Engineer: The target is a GNAT family acetyltransferase from Vibrionaceae: MIRKAVVSDHSNLVRLFILENQHNAQLAPDIVCETEDVLTLEELEQILADNNQYLVVKEIDGVAVGALLGSITKTPQRRWSQARLYAYLEELIVCPASRGKGIARELVDSFVHWAQSHDAFSVDLHVWSNNDSAMGFYRSYGFSEKQYLMTYAKENSELKL

The starting minibinder is: MERLILSEAKEEYERLADELEAGDKSKYKEIRKRVKELKERFYERSFRGLRGGIAFYFYQLASLFLKLVEEAM

In silico complex, binder last:
């Protein structure tokens, strides 16, 4: 069952976000630090109180096995940027034991529906380029690449300068 | 640990954008300074904790804003 998160989901959400943090730290160890400080109760309360944020869980037998955090953003027309009303998929996690059961697709479907109900013109996200499973999932869902963050790194055995 | 509060930073971005759109060229030097600082703060926030993707988006918007201010000067 996919449902909106509530404050009592805090410990389950922390567990899921720690898993995602650990995975991101493996993908980008030069940028992402491992931490268990991923979601305070105050942060959760602020997210739940914000009508422009969307936080849902997939619950199986009383346990949150997946979660999605996303938002809607409106930016006005500027001389340097177009007016946009778009949704952003910030976090998507399915615990490893529950993968391969279509849970990520269910969560993204729920978010896309919510975004459409708010008149968003697009759903955007970022993904690490070496995250092959996520890249494959998003492409199969219908996402396409829009931009790249490129990097040039030399003499990287020890980068402390 | 987060040093940048995203809602406050986004409000400052929009306020500076409104100031540029008002067209008072005597303010452009200060606007450039503030936008450059804000761009750097969005970039630092982009890789820390929740909502890094939104911070990165505003880093990109601030980059476009900064280029326009510099060209207008």
């Amino acid at each position: 069952m996919i449902r909106k998160a509530v404050v009592s989901d805090h410990s389950n959400l922390v567990r899921l976000f720690i898993l995602e943090n650990q995975h991101n730290a493996q993908l980008a160890p030069d940028i992402v630090c491992e931490t268990e400080d991923v979601l305070t109760l105050e942060e959760l309360e602020q997210i739940l109180a914000d009508n422009n944020q969307y936080l849902v869980v997939k619950e199986i037998d009383g346990v949150a096995v997946g979660a999605l955090l996303g938002s809607i953003t409106k930016t006005p027309q500027r001389r340097w940027s177009q007016a946009r009303l778009y949704a952003y998929l910030e976090e998507l996690i399915v615990c490893p034991a529950s993968r391969g059961k279509g849970i990520a697709r269910e969560l993204v479907d729920s978010f896309v529906h919510w975004a459409q109900s708010h008149d968003a013109f697009s759903v955007d996200l970022h993904v690490w380029s070496n995250n092959d499973s996520a890249m494959g999932f998003y492409r199969s869902y219908g996402f396409s690449e829009k931009q790249y963050l490129m990097t040039y790194a030399k003499e990287n055995s020890e980068l402390k300068l | 640990m987060e040093r940048l509060i995203l809602s406050e930073a986004k409000e400052e971005y929009e306020r500076l954008a409104d100031e540029l759109e008002a067209g008072d060229k005597s303010k452009y030097k200060e606007i450039r300074k503030r936008v450059k600082e804000l761009k750097e703060r969005f970039y630092e926030r982009s890789f820390r904790g929740l909502r890094g993707g939104i911070a990165f988006y505003f880093y990109q918007l601030a980059s476009l804003f900064l280029k326009l201010v510099e060209e207008a000067m």

Analyst: All structures and binding effects here are predicted from computer models, not measured.

Engineer: What does glutamine in place of Gly53, in the binder's third helix, do?

Analyst: It is predicted to be very harmful. Gly53 makes a backbone hydrogen bond to target Glu90, and with glutamine the binder has no reliable placement. There may be little room for a side chain here.

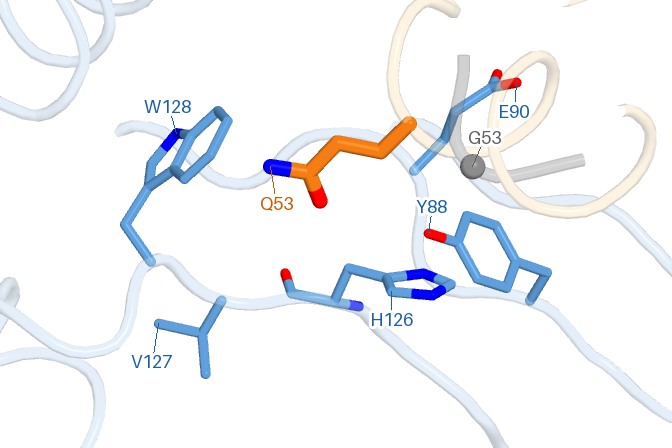
Glutamine (orange) in place of Gly53 (gray), with target Tyr88, Glu90, His126 and Trp128 in blue. Only one of the repeated predictions is pictured each time, with dashes for its possible hydrogen bonds; only those that persist from model to model count as bonds in the text.

Engineer: And arginine in place of Gln60, further along that helix?

Analyst: That is also predicted to be very harmful. Gln60 hydrogen-bonds to target Gln147, whereas the variant cannot be positioned with confidence. Arginine is probably a poor match in length or charge.

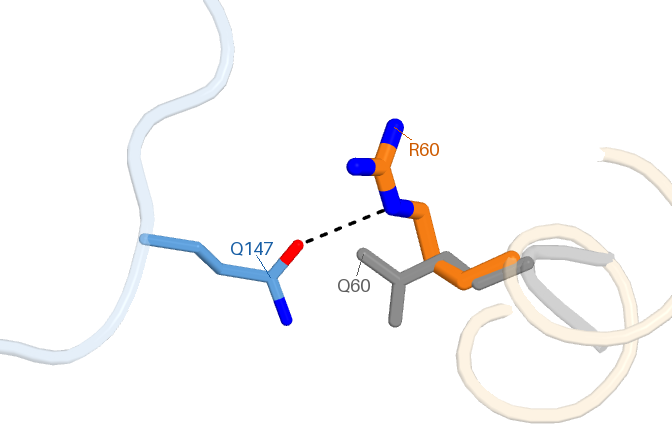
Arginine in place of Gln60, with target Gln147.

Engineer: What about valine in place of Tyr13, in the first helix?

Analyst: The prediction is strongly harmful. Tyrosine hydrogen-bonds to target Trp80. Valine has no polar group to do that, which may be why no convincing complex emerges.

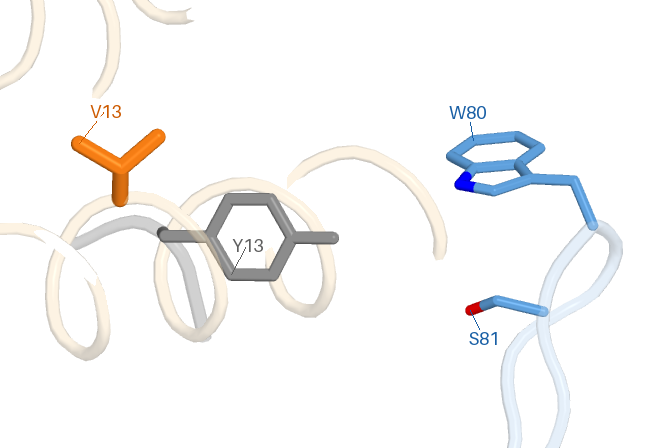
Valine in place of Tyr13, with target Trp80 and Ser81.

Engineer: How does arginine in place of Leu61, in the third helix, fare?

Analyst: It is predicted to be harmful. Leucine only grazes target Thr75, Trp80 and Ser81, yet arginine leaves the binding mode uncertain. A long, charged side chain may be hard to accommodate there.

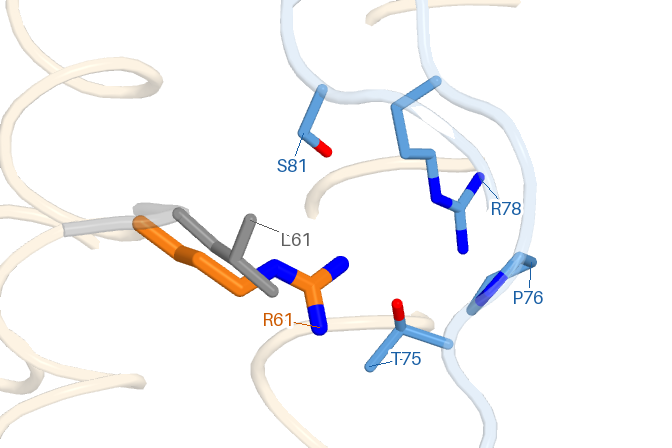
Arginine in place of Leu61, with target Thr75, Pro76, Arg78 and Ser81.

Engineer: And phenylalanine in place of Leu20, in the first helix?

Analyst: This is predicted to be helpful, and the variant becomes the running best. Leucine rests against target Trp80, while phenylalanine reaches Arg79 too, suggesting that the broader ring covers this target loop better. Binder Glu21 also gains contact with Trp80.

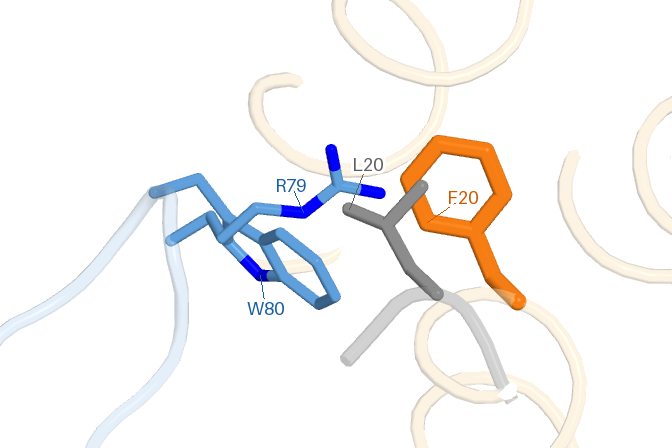
Phenylalanine in place of Leu20, with target Arg79 and Trp80.

Engineer: Keeping Phe20, what about glutamate in place of nearby Ala17?

Analyst: A very harmful substitution, by prediction. Alanine nestles against target Arg78 and Trp80, and glutamate gives no dependable arrangement. Small size seems to matter more here than a possible charge pair.

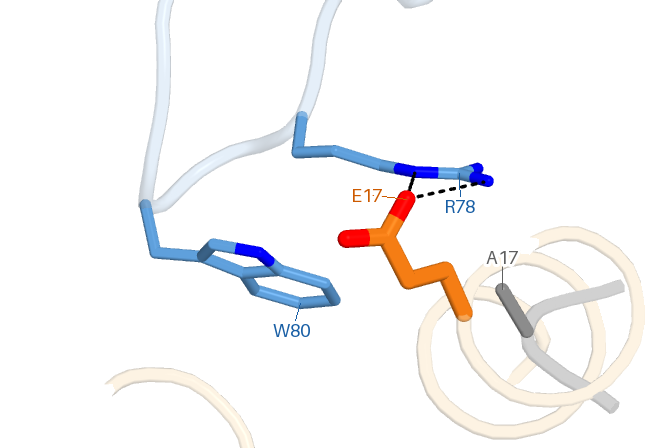
Glutamate in place of Ala17, with target Arg78 and Trp80.

Engineer: What happens with glutamate in place of Tyr13?

Analyst: It is predicted to be harmful. The hydrogen bond to target Trp80 disappears, and glutamate finds no lasting partner. It can accept hydrogen bonds but may lack tyrosine's reach.

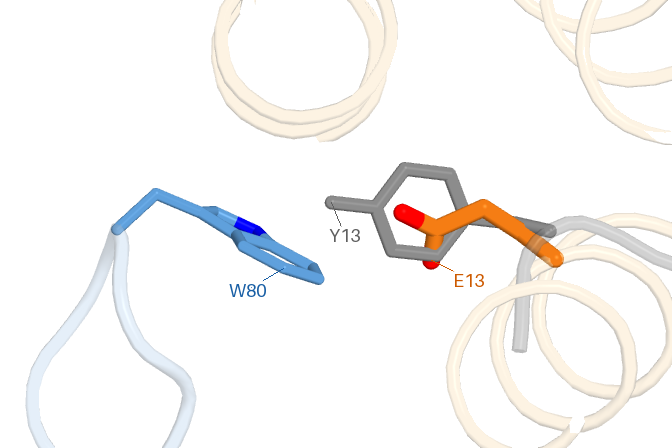
Glutamate in place of Tyr13, with target Trp80.

Engineer: And methionine in place of Ile54, in the third helix?

Analyst: That is predicted to be harmless, with no real gain, so Ile54 stays. Both residues lie against target Tyr88 and make a backbone hydrogen bond to Glu90, which may explain why either hydrophobic side chain serves.

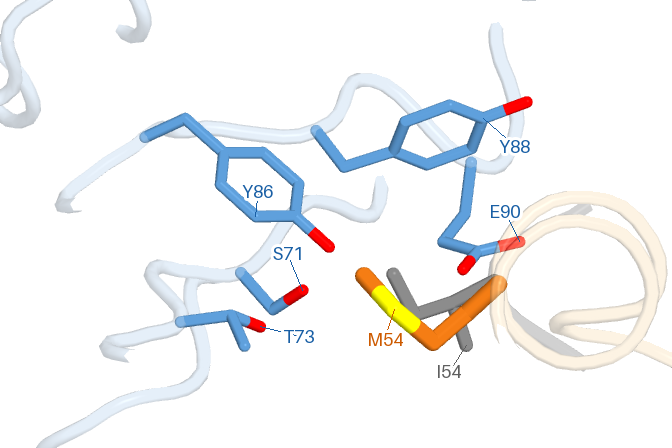
Methionine in place of Ile54, with target Tyr86, Tyr88 and Glu90.

Engineer: How about aspartate in place of Tyr57, one turn along?

Analyst: The substitution is predicted to be helpful and joins the running best. Tyrosine contacts target Tyr86, Tyr88 and His126 and hydrogen-bonds to Asp124. Aspartate instead hydrogen-bonds to target Tyr86, with its charge close to the similarly negative Asp124. The new bond may contribute, but given the lost packing and possible repulsion, the contacts do not readily explain the gain.

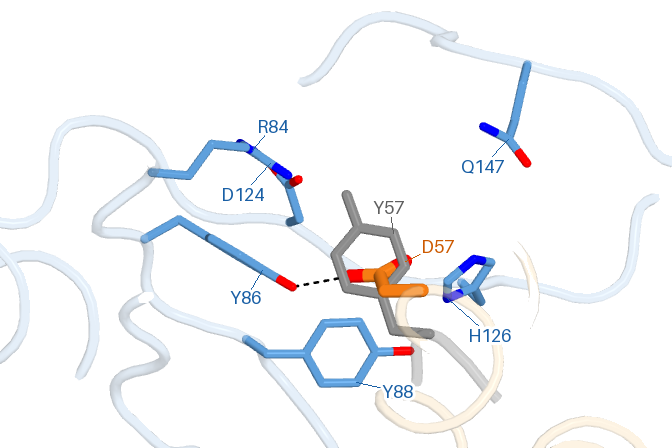
Aspartate in place of Tyr57, with target Tyr86, Tyr88, Asp124 and His126.

Engineer: With Asp57 carried forward, what does tryptophan in place of Gly53 do?

Analyst: It is predicted to be very harmful. The ring meets target Tyr88, His126 and Trp128, but binder positions 53 and 54 both lose their backbone hydrogen bonds to target Glu90. As with glutamine, bulk probably prevents the backbone from approaching closely.

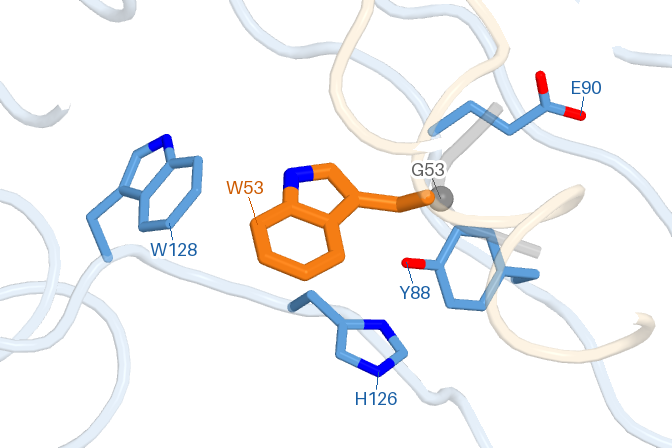
Tryptophan in place of Gly53, with target Tyr88, Glu90, His126 and Trp128.

Engineer: And leucine in place of Tyr13?

Analyst: The predicted effect is harmful. Leucine gives up the hydrogen bond to target Trp80 and makes no persistent contact, so hydrophobicity alone appears insufficient.

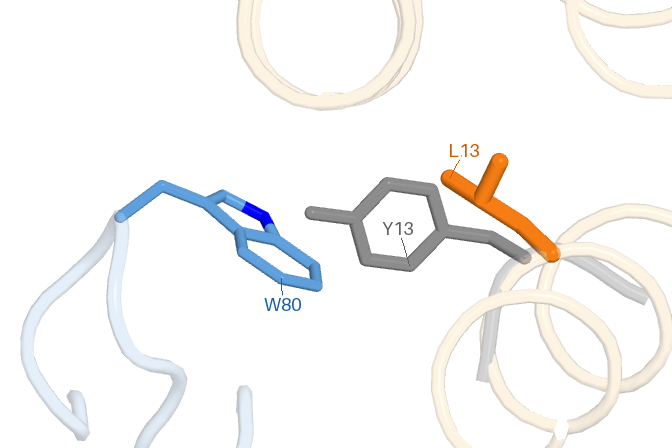
Leucine in place of Tyr13, with target Trp80.

Engineer: What about valine in place of Phe58, in the third helix?

Analyst: That is predicted to be severely harmful. Phenylalanine lies across Thr73 and Thr75 on a target strand, and the valine variant has no trustworthy fit. Valine is probably too short to cover that surface, and it also favors helices less.

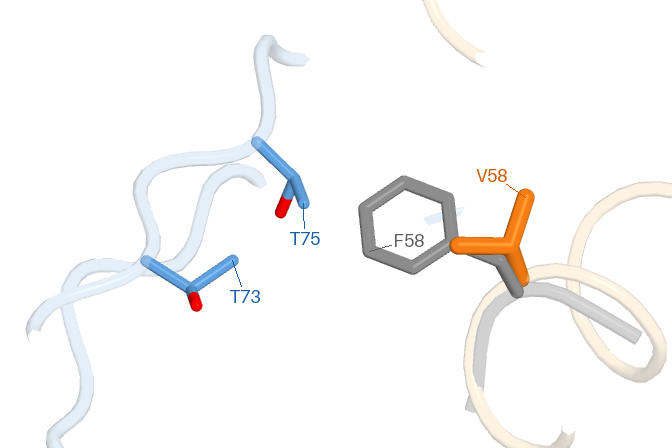
Valine in place of Phe58, with target Thr73 and Thr75.

Engineer: How does isoleucine in place of Tyr13 compare with the running best?

Analyst: It is predicted to be harmful. Isoleucine holds no consistent target contact, and the binder shifts. Every replacement here lacks tyrosine's long, hydroxyl-tipped ring, which suggests that reaching target Trp80 with a hydrogen bond matters.

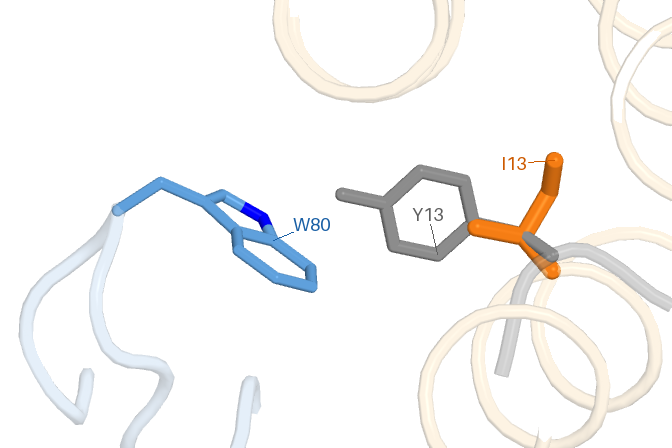
Isoleucine in place of Tyr13, with target Trp80.

Engineer: And glutamine in place of Asp57?

Analyst: The prediction is harmless but no better, so Asp57 remains. Glutamine keeps the hydrogen bond to target Tyr86 and adds packing against Tyr86 and Tyr88. Negative charge therefore seems unnecessary, and the shared hydrogen bond may be what counts.

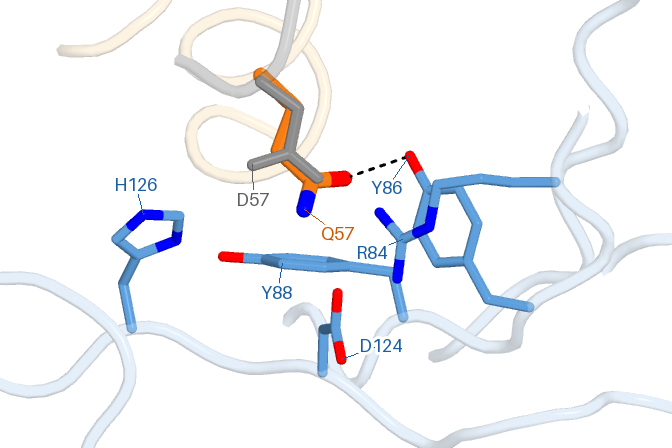
Glutamine in place of Asp57, with target Tyr86, Tyr88 and Asp124.

Engineer: What does tyrosine in place of Phe65, in the third helix, do?

Analyst: It is predicted to be harmful. Both rings touch target Trp80, so that contact does not explain the difference. Binder Glu21 loses its contacts with target Arg79 and Trp80, hinting that the added hydroxyl disturbs the surrounding fit.

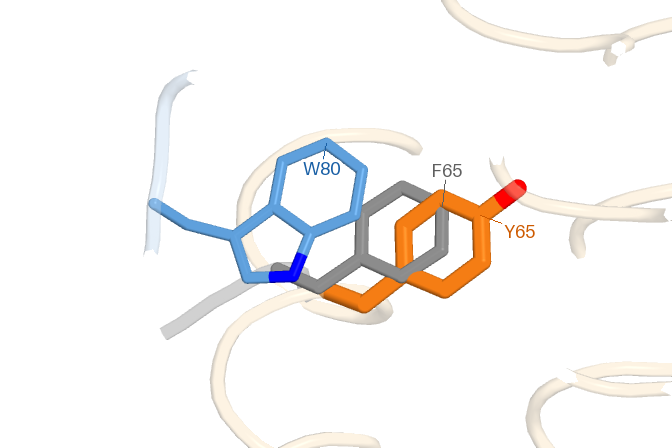
Tyrosine in place of Phe65, with target Trp80.

Engineer: And lysine in place of neighboring Leu64?

Analyst: This too is predicted to be harmful. Lysine keeps leucine's contact with target Trp80, but may pay for putting a charge in a hydrophobic cluster. Further away, binder Arg51 loses its salt bridge to target Glu43.

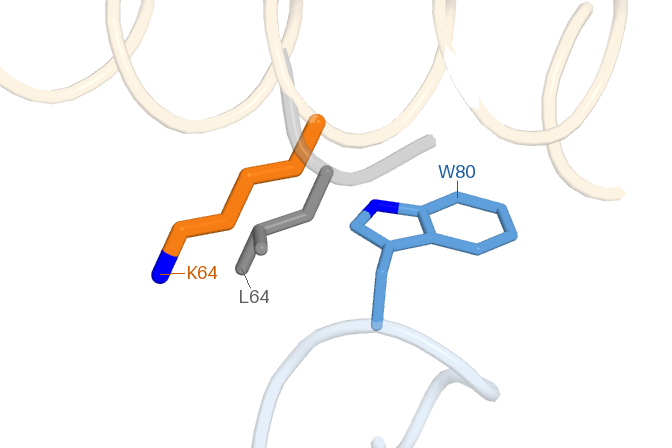
Lysine in place of Leu64, with target Trp80.

Engineer: What about proline in place of Leu50, in the loop before the third helix?

Analyst: Proline is predicted to be helpful, giving a new running best. Leucine touches target Thr35 and Val38, and proline only Val38, so added contact is not the explanation. Proline restricts the backbone and may hold the loop in a suitable shape.

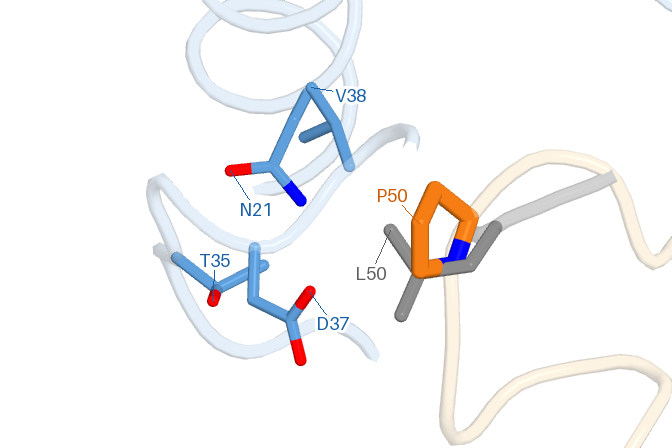
Proline in place of Leu50, with target Thr35 and Val38.

Engineer: With Pro50 retained, how does glycine in place of Arg51 fare?

Analyst: It is predicted to be harmless, though without benefit, so Arg51 stays. Arginine lies against target Phe17, Leu39, Leu69 and Glu91, hydrogen-bonds to the Val38 backbone and forms a salt bridge with Glu43. Glycine merely brushes target Leu69 and Glu90. Binder Pro50 picks up target Leu39, Glu43 and Ile47, which may compensate.

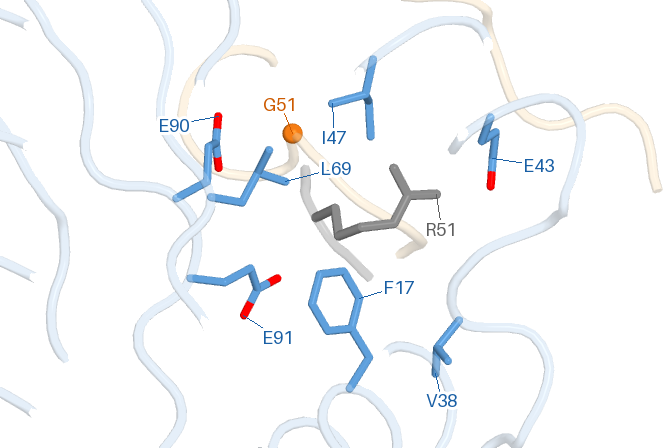
Glycine in place of Arg51, with target Phe17, Val38, Glu43, Leu69 and Glu91.

Engineer: And glutamate in place of Leu68, in the third helix?

Analyst: That is predicted to be helpful and enters the running best. Leucine rests against target Arg79 and Trp80. Glutamate preserves the Trp80 contact and forms a salt bridge with Arg79, so it appears to suit both the loop's aromatic surface and its positive charge.

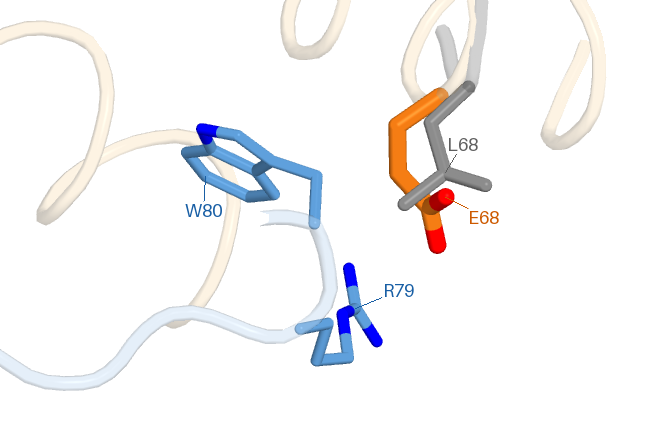
Glutamate in place of Leu68, with target Arg79 and Trp80.

Engineer: Which design is best overall?

Analyst: The variant combining Phe20, Pro50, Asp57 and Glu68, which has a confidently modelled interface and is predicted to bind far better than the start: MERLILSEAKEEYERLADEFEAGDKSKYKEIRKRVKELKERFYERSFRGPRGGIAFDFYQLASLFLKEVEEAM

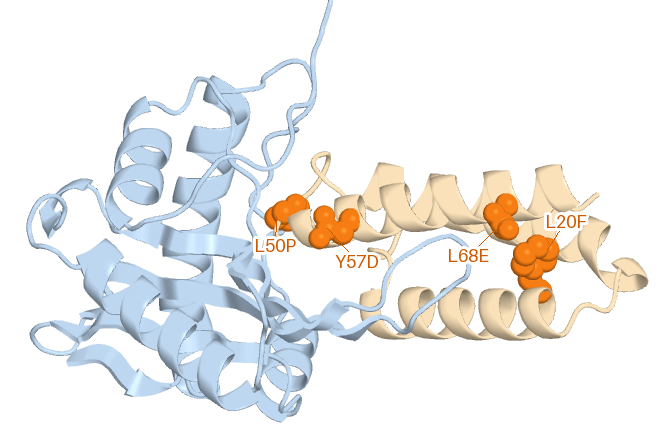
The final complex, with the target pale blue, the binder pale orange and side chains that differ from the start as orange spheres.

Engineer: What does this target want from a binder?

Analyst: The predictions favor surrounding the target loop from Arg78 to Trp80. On the binder, that means a hydrogen-bonding Tyr13, a small Ala17, an aromatic Phe20, hydrophobic Leu64 and Phe65, and an acidic Glu68.

Along the target's strands, they favor binder Gly53 for a close backbone approach and Phe58 for coverage, with aspartate or glutamine at 57 bonding to target Tyr86. Binder Gln60 suits target Gln147, and proline suits binder loop position 50. Methionine at 54 and glycine at 51 are tolerated.

They argue against bulk at binder position 53, shorter side chains at 13 or 58, a hydroxyl at 65, glutamate at 17, and positive charge at 60, 61 or 64.